User: The target is the nucleotidyl transferase AbiEii toxin of a Microbacteriaceae type IV toxin-antitoxin system: MTDTLHLDDTRTLADLRVYLQRAARIDDKAVRLIAGGGTLAAYAPVLYRRGLLDQSPTILGLRTFRAAPIDVFDRTVTPQSMVERIAALDGGERTDIRLTEKDEQAPWSGVSAPRDGWEKIALIDSVLLEHIAREGAAEIAEALPTNAGDHIVHNVRSAVWSRPVGESPLPGGAAFAAVGLGFLGQPEEIPLYRTANWLRLSSQRGHLLVKL

The starting binder is a nanobody: AVQLQASGGGFVQPGGSLRLSCAASGFDLFHYGSGWFRQAPGKEREFVSAINSVIPKTYYADSVKGRFTISRDNSKNTVYLQMNSLRAEDTATYYCARSSGGRAKALLNAGGYDVWGQGTQVTVSS

Structure prediction before any mutation:
Amino acid sequence: MTDTLHLDDTRTLADLRVYLQRAARIDDKAVRLIAGGGTLAAYAPVLYRRGLLDQSPTILGLRTFRAAPIDVFDRTVTPQSMVERIAALDGGERTDIRLTEKDEQAPWSGVSAPRDGWEKIALIDSVLLEHIAREGAAEIAEALPTNAGDHIVHNVRSAVWSRPVGESPLPGGAAFAAVGLGFLGQPEEIPLYRTANWLRLSSQRGHLLVKL
Amino acid sequence: AVQLQASGGGFVQPGGSLRLSCAASGFDLFHYGSGWFRQAPGKEREFVSAINSVIPKTYYADSVKGRFTISRDNSKNTVYLQMNSLRAEDTATYYCARSSGGRAKALLNAGGYDVWGQGTQVTVSS
Repeated sequence: MTDTLHLDDTRTLADLRVYLQRAARIDDKAVRLIAGGGTLAAYAPVLYRRGLLDQSPTILGLRTFRAAPIDVFDRTVTPQSMVERIAALDGGERTDIRLTEKDEQAPWSGVSAPRDGWEKIALIDSVLLEHIAREGAAEIAEALPTNAGDHIVHNVRSAVWSRPVGESPLPGGAAFAAVGLGFLGQPEEIPLYRTANWLRLSSQRGHLLVKL
Repeated sequence: AVQLQASGGGFVQPGGSLRLSCAASGFDLFHYGSGWFRQAPGKEREFVSAINSVIPKTYYADSVKGRFTISRDNSKNTVYLQMNSLRAEDTATYYCARSSGGRAKALLNAGGYDVWGQGTQVTVSS
């Protein structure tokens, strides 16, 4: 059984391709695509727990795209498989994409943010987010040995990206993802929301969802 | 509240040993680099030792290399400074600090630290 995604136009198709390419540069294993109510929600993982004793926050990027209201599915796919399927449309007029038949295994894909209860707790300067992203990436690169194993890479990334941004509870990995997924533009103040143990950093271009 | 509590100072004879502790509260020490600095009366605060956040890469001032060892116990949220072969010139108030960044440049300079402990006195005298 194969789901098909119907996007509004070729610009939406191109925007989705760019977003998925950005997501793949951060983590190429899986993205979660949820369609319903005329919207496609695309979740990209940034950081997540790699075992029962791992205390890393879960950090997901979320961007929405307009899609046909008939589209109803919840699929986990590799971002590169979607990028390749979009490329196969050859830049013509088609904007419908057949999804893969089999879902990827992703430990974070069952994690869902609350829909309500969000209270604004801060405004964060996007210039600070860009600074945190640059300095954090440089710190990770400096700390990693050549040919580091996956456990070491995860531990270093978790240590750096779990660090709070300024006086807020927002982990620095959300800053990295906001830059990497293309959610920032001109300098602006970005609202930060909280509900229970969740945070949401929301720009006009997308959201970072954090489970602490 | 974010705090660092340094302890373990005291009086010791030359050649003796002390172990300083720096307990962190209000944040997870694992995610930050840590440093020890010292200040003798009438002198500038000077770098002693640092340890980065995840890979246990350590740094030492030339004056303490081979005598001091920095370590970290994440289960106790504590950084230590083992001081051996102490000398009179090691007499100072010792401060622990949390780095604002983990790059080597930030770890070696006081300006790279955003949270400071109160300090613990070490006196090396006959």

What is the site like?

Expert: It comprises the target's helical residues E135, A138, E139, E142, A143, V156, A159, V160 and S162, and loop residues Q55, R163, P164 and E167. Nothing here has been measured: the structures and all changes in binding are model predictions. Numbering is sequential along each chain, with no antibody scheme.

User: What does Y32H do in the first trial?

Expert: The binder's Y32 lies in CDR1. Its contacts are unknown, because the starting design cannot be placed reliably on the target. The substitution is disfavored by the calculation. The variant's placement is also uncertain, so contacts offer no explanation. The start remains the incumbent, the best design so far, on which each trial builds.

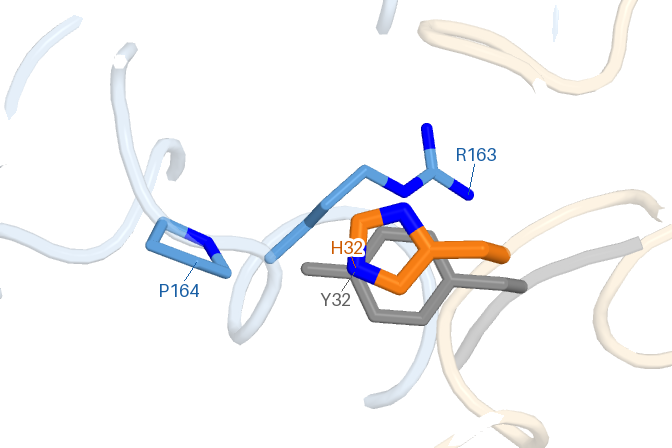
Y32H near target R163 and P164, with the old side chain gray, the new one orange and target residues blue. Dashes in these pictures mark polar contacts in a single prediction; a bond that most other predictions lack is treated as absent in the text.

User: And Y32T?

Expert: Replacing the same tyrosine with threonine gives a poorer predicted binder, again without a dependable pose. Both replacements are smaller, so the tyrosine's large ring may matter.

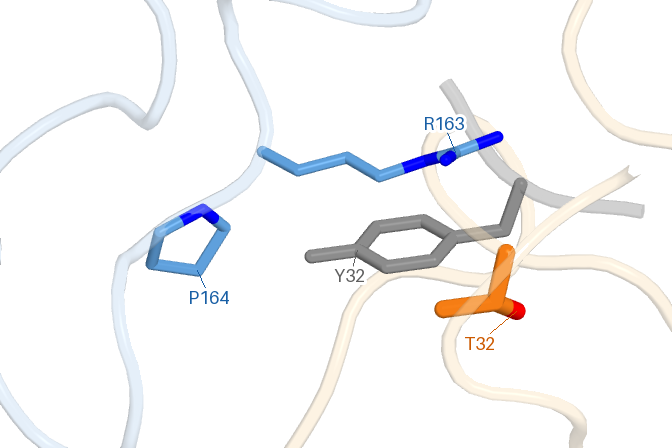
Y32T beside target R163 and P164.

User: What about V54L, in CDR2?

Expert: The valine has no assignable partners in the incumbent. With leucine, computed binding goes down. No trustworthy pose emerges, so a poor fit for the longer side chain is only a guess.

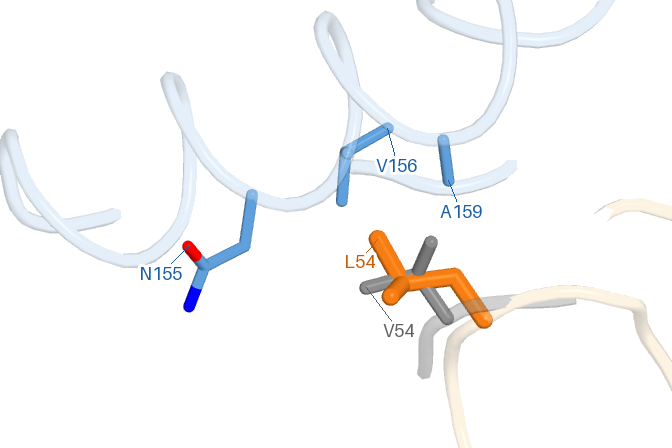
V54L with target N155, V156 and A159.

User: How does G101H/G102K/R103Y fare?

Expert: These substitutions replace two glycines and an arginine in CDR3, all with unknown contacts. The variant underperforms in silico, and its placement stays unresolved. Losing the glycines may restrict the loop, but the three effects cannot be separated.

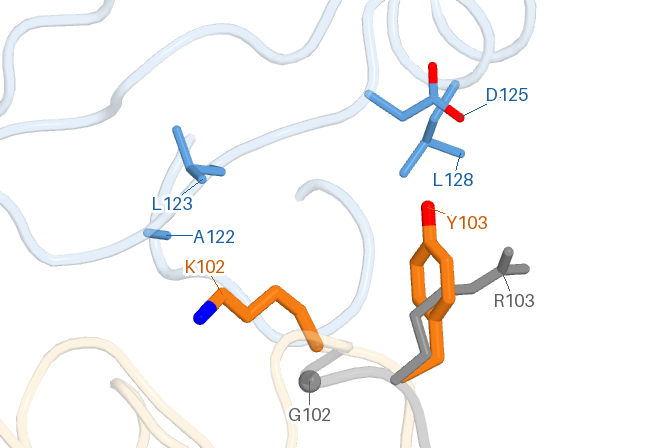
G102K/R103Y with target A122, L123, D125 and L128, the old binder overlaid on the new pose.

User: What about G101S alone?

Expert: G101 has no established contact, and serine adds a small polar side chain. This variant scores above the start and becomes the incumbent. It has a credible pose, with S101 grazing target E139 and R163. Such light contact suggests that serine may act by steadying CDR3.

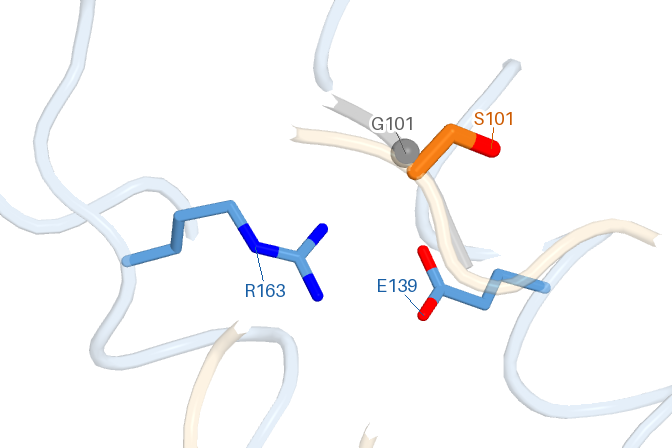
G101S near target E139 and R163.

User: What happens with H31L/K57L?

Expert: In CDR1, H31 rests against target A159 and hydrogen-bonds to its backbone, while its own backbone bonds to target R163. In CDR2, K57 hydrogen-bonds to the backbone of target E142 and lies against A143. Computed binding goes down sharply, and the pose becomes unreliable. Leucine side chains cannot form hydrogen bonds, which may explain the loss, though either substitution could be responsible.

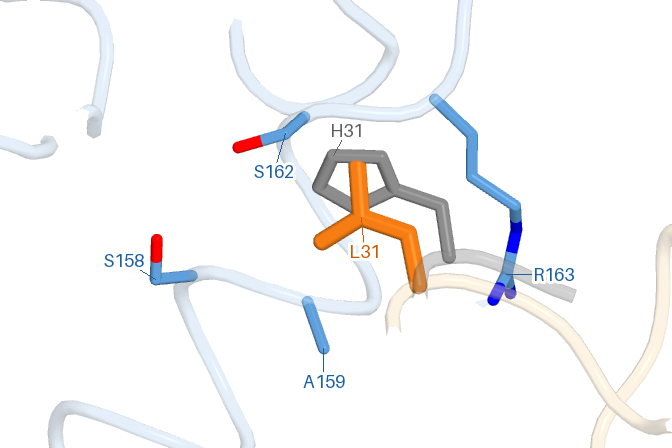
H31L with target S158, A159, S162 and R163.

User: And I55E/S100V/R103P?

Expert: I55 in CDR2 nestles against target P145, I152 and V156. In CDR3, the S100 backbone hydrogen-bonds to target R163, and R103 forms salt bridges with target E135 and E142 while lying along A138, E139 and E142. The combination is strongly disfavored by the calculation and has no clear placement. Plausible causes include putting a charge on a hydrophobic patch and removing a positive one from an acidic helix, but neither is isolated.

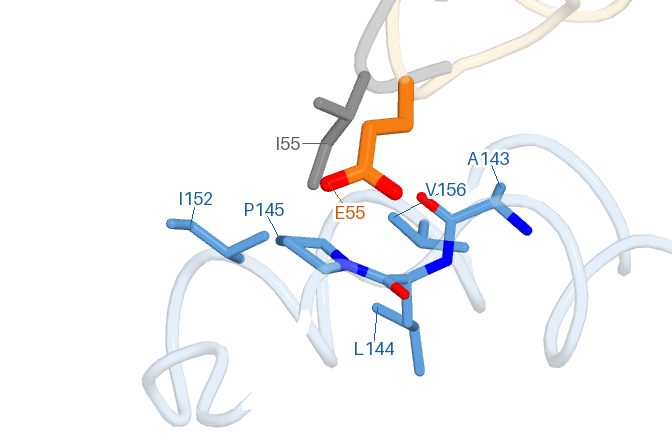
I55E with target A143, L144, P145, I152 and V156, the variant overlaid on the earlier pose.

User: What does K105H change?

Expert: K105 in CDR3 only brushes target E135. Computed binding is essentially unchanged. Histidine brushes the same residue, and the binder's K57 loses its hydrogen bond to the target's E142 backbone. Neither that bond nor the lysine at 105 seems decisive, and the incumbent stays.

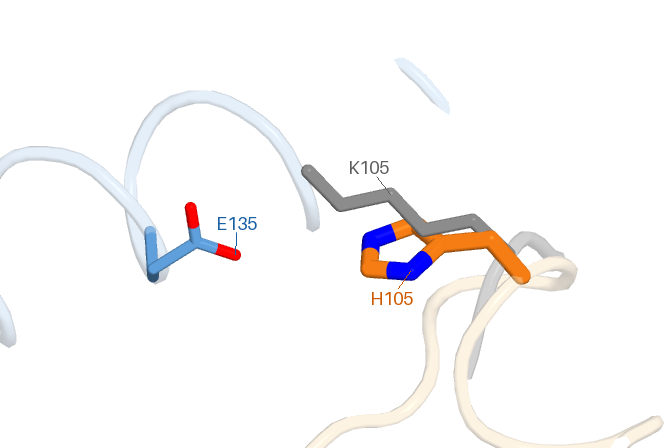
K105H beside target E135.

User: How about G102P?

Expert: The backbone of G102 in CDR3 hydrogen-bonds to target E139. The proline variant scores far below the incumbent and cannot be positioned with confidence. Proline lacks an amide hydrogen and restricts the backbone, so it probably disrupts both the bond and a loop shape that glycine allows.

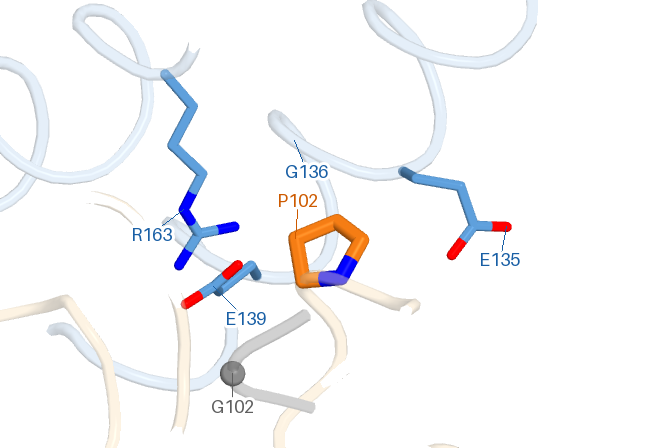
G102P with target E135, G136, E139 and R163.

User: What comes of K105E/A106K/N109R?

Expert: Of these CDR3 residues, only K105 reaches the target, lightly touching E135. The result is a far better predicted binder, and all three substitutions carry forward. K106 now grazes E135, while E105 and R109 have no lasting target contact.

Elsewhere, the binder's H31 settles against target R163 and P164, and V54 against V160. Binder F30 leaves target A159, I55 leaves I152, and H31 loses its bond to the A159 backbone. The benefit may come from this reseating, but no single substitution can be credited.

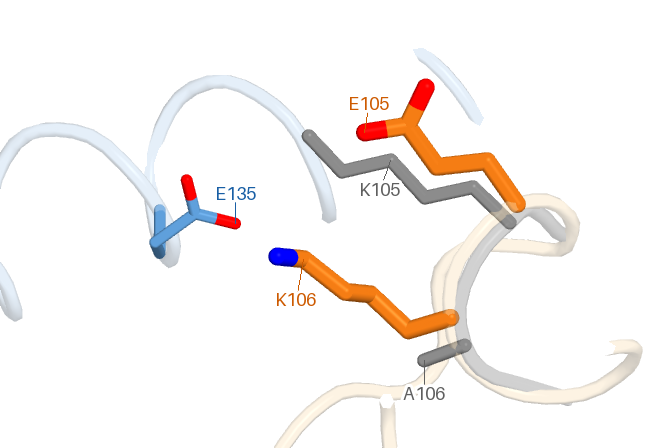
K105E/A106K near target E135.

User: And S34M/A104H?

Expert: S34 in CDR1 makes no consistent target contact, while A104 in CDR3 hydrogen-bonds through its backbone to target E142. The pair outperforms the incumbent in silico and is kept. M34 stays off the target, and H104 preserves the backbone bond. Binder S53 gains a hydrogen bond to target R163, while R103 gives up its salt bridge and packing with E142. An indirect adjustment of the loops seems likely, from either substitution or both.

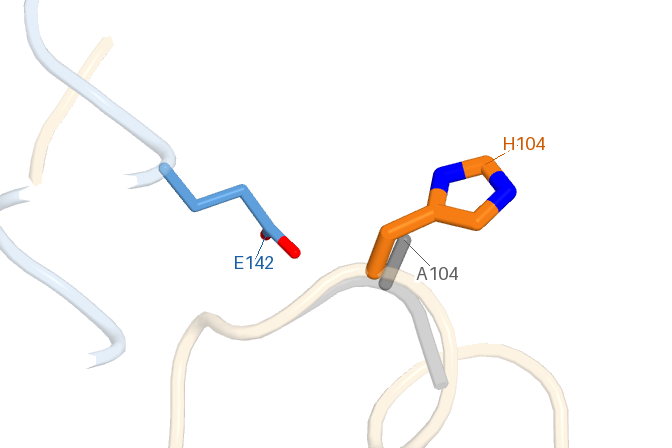
A104H beside target E142.

User: What does S101V do?

Expert: The binder's S101 has been only in light contact with target E139 and R163. With valine, computed binding goes down steeply. V101 merely skims target E135, so contacts hardly account for the size of the drop. Perhaps a branched, nonpolar side chain distorts a loop that serine supports.

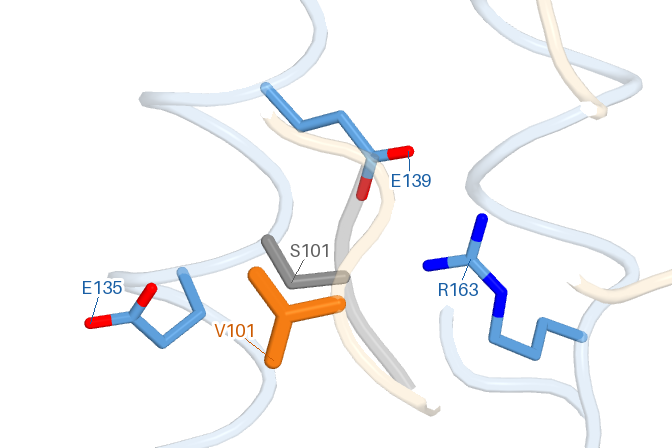
S101V with target E135, E139 and R163.

User: How does Y32L/G102A compare?

Expert: The binder's Y32 leans on target R163, and G102 makes its backbone bond to E139. This is a much poorer predicted binder, with no settled pose. Leucine removes an aromatic ring suited to lying against arginine, and alanine may strain CDR3. Either could be the cause.

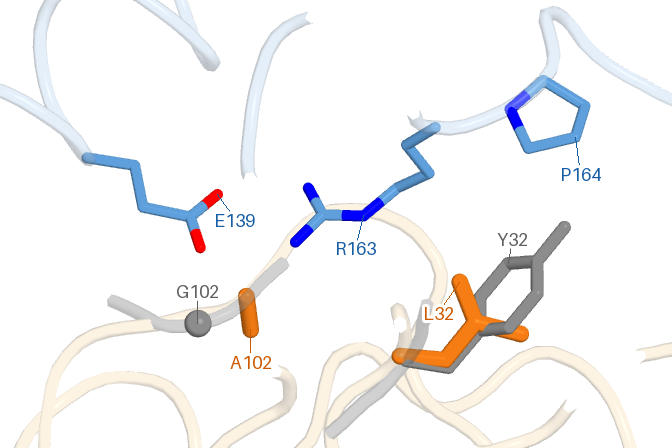
Y32L/G102A with target E139, R163 and P164, the variant overlaid on the earlier pose.

User: What about F30K?

Expert: F30 in CDR1 has no persistent target contact in the incumbent. Lysine is favored by the calculation and carries forward. It just reaches target Q55, which explains little, though a charged side chain may suit this peripheral position better than a hydrophobic ring.

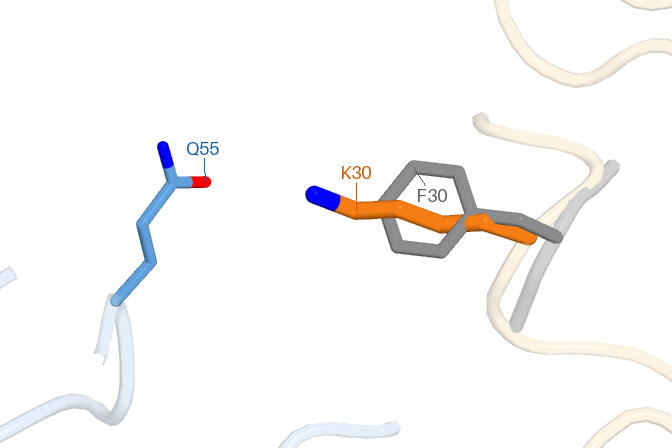
F30K near target Q55.

User: And G102Y?

Expert: This puts a large ring on the CDR3 glycine whose backbone bonds to target E139. The variant underperforms by a wide margin in silico. Y102 keeps the bond and presses against target E139, V160 and R163. Binder S101 also gains a hydrogen bond to E139, and R103 regains contact with E142. However, binder H31 and S53 lose their hydrogen bonds to R163. The ring probably disturbs the arrangement around that arginine, at a cost the added contacts do not repay.

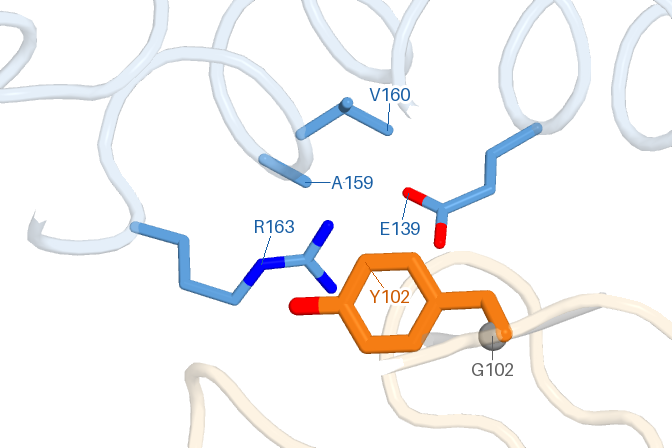
G102Y with target E139, A159, V160 and R163.

User: What happens with Y32W/G102A?

Expert: In the incumbent, Y32 lies against target R163 and the G102 backbone bonds to E139. The variant scores far below it and lacks a reliable pose. Tryptophan may be too bulky, but G102A is shared with the Y32L pair and could account for both results.

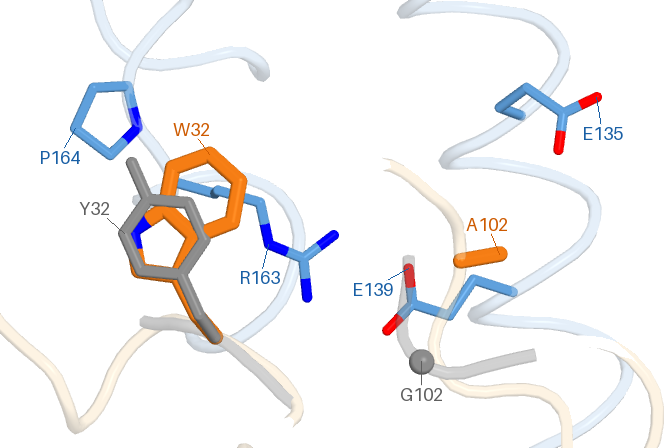
Y32W/G102A with target E135, E139, R163 and P164, the variant overlaid on the earlier pose.

User: How does V54M fare?

Expert: V54 in CDR2 sits on a hydrophobic patch formed by target V156, A159 and V160. Methionine is heavily disfavored by the calculation. It retains A159 and V160 but leaves V156 and extends to E139 and A143. Together with V54L, this suggests that compact valine fits the patch better than a longer side chain.

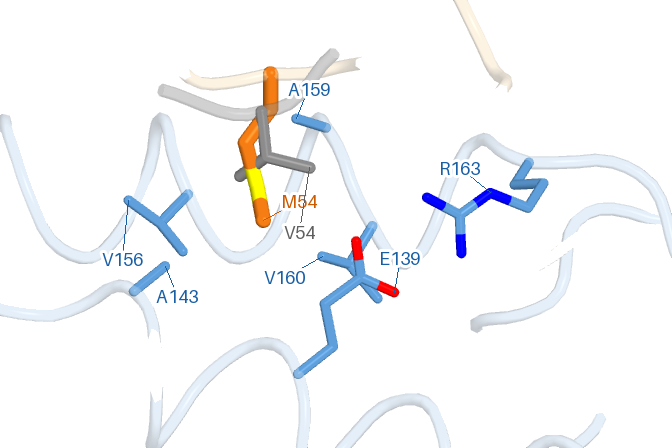
V54M with target E139, A143, V156, A159, V160 and R163.

User: Which design ranks highest overall?

Expert: The one carrying F30K/S34M/G101S/A104H/K105E/A106K/N109R, a far better predicted binder than the start, with a confidently modelled interface. Its sequence is: AVQLQASGGGFVQPGGSLRLSCAASGFDLKHYGMGWFRQAPGKEREFVSAINSVIPKTYYADSVKGRFTISRDNSKNTVYLQMNSLRAEDTATYYCARSSSGRHEKLLRAGGYDVWGQGTQVTVSS

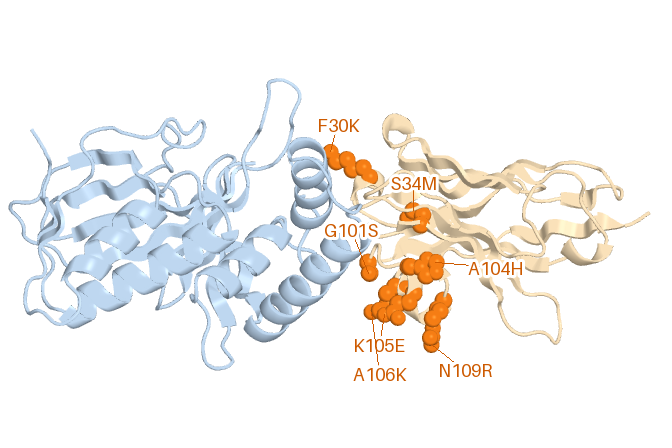
The final complex, with the target pale blue, the binder pale orange and side chains that differ from the start as orange spheres.

User: What does this target want from a binder?

Expert: The predictions favor surrounding target R163. The binder's Y32 and H31 lie against it, with H31 also covering S162 and P164, while S53 and the backbones of H31 and S100 supply hydrogen bonds. Nearby, they favor a compact hydrophobic residue, V54, on target V156, A159 and V160.

Along the acidic helix, the favored design uses positively charged R103 to pair with target E135 and lie across A138 and E139, while the G102 and H104 backbones bond to E139 and E142, respectively. Serine is preferred at 101 and glycine at 102, probably for loop shape. Positions with little direct contact also matter, as F30K and the K105E/A106K/N109R group suggest.

The predictions argue against replacing G102 or Y32, lengthening V54, or putting valine at 101. Less certainly, since these were changed only in groups, they discourage removing the polar side chains of H31 and R103 or putting a charge at I55. Extra contacts appear to be a poor trade when they cost the hydrogen bonds to target R163.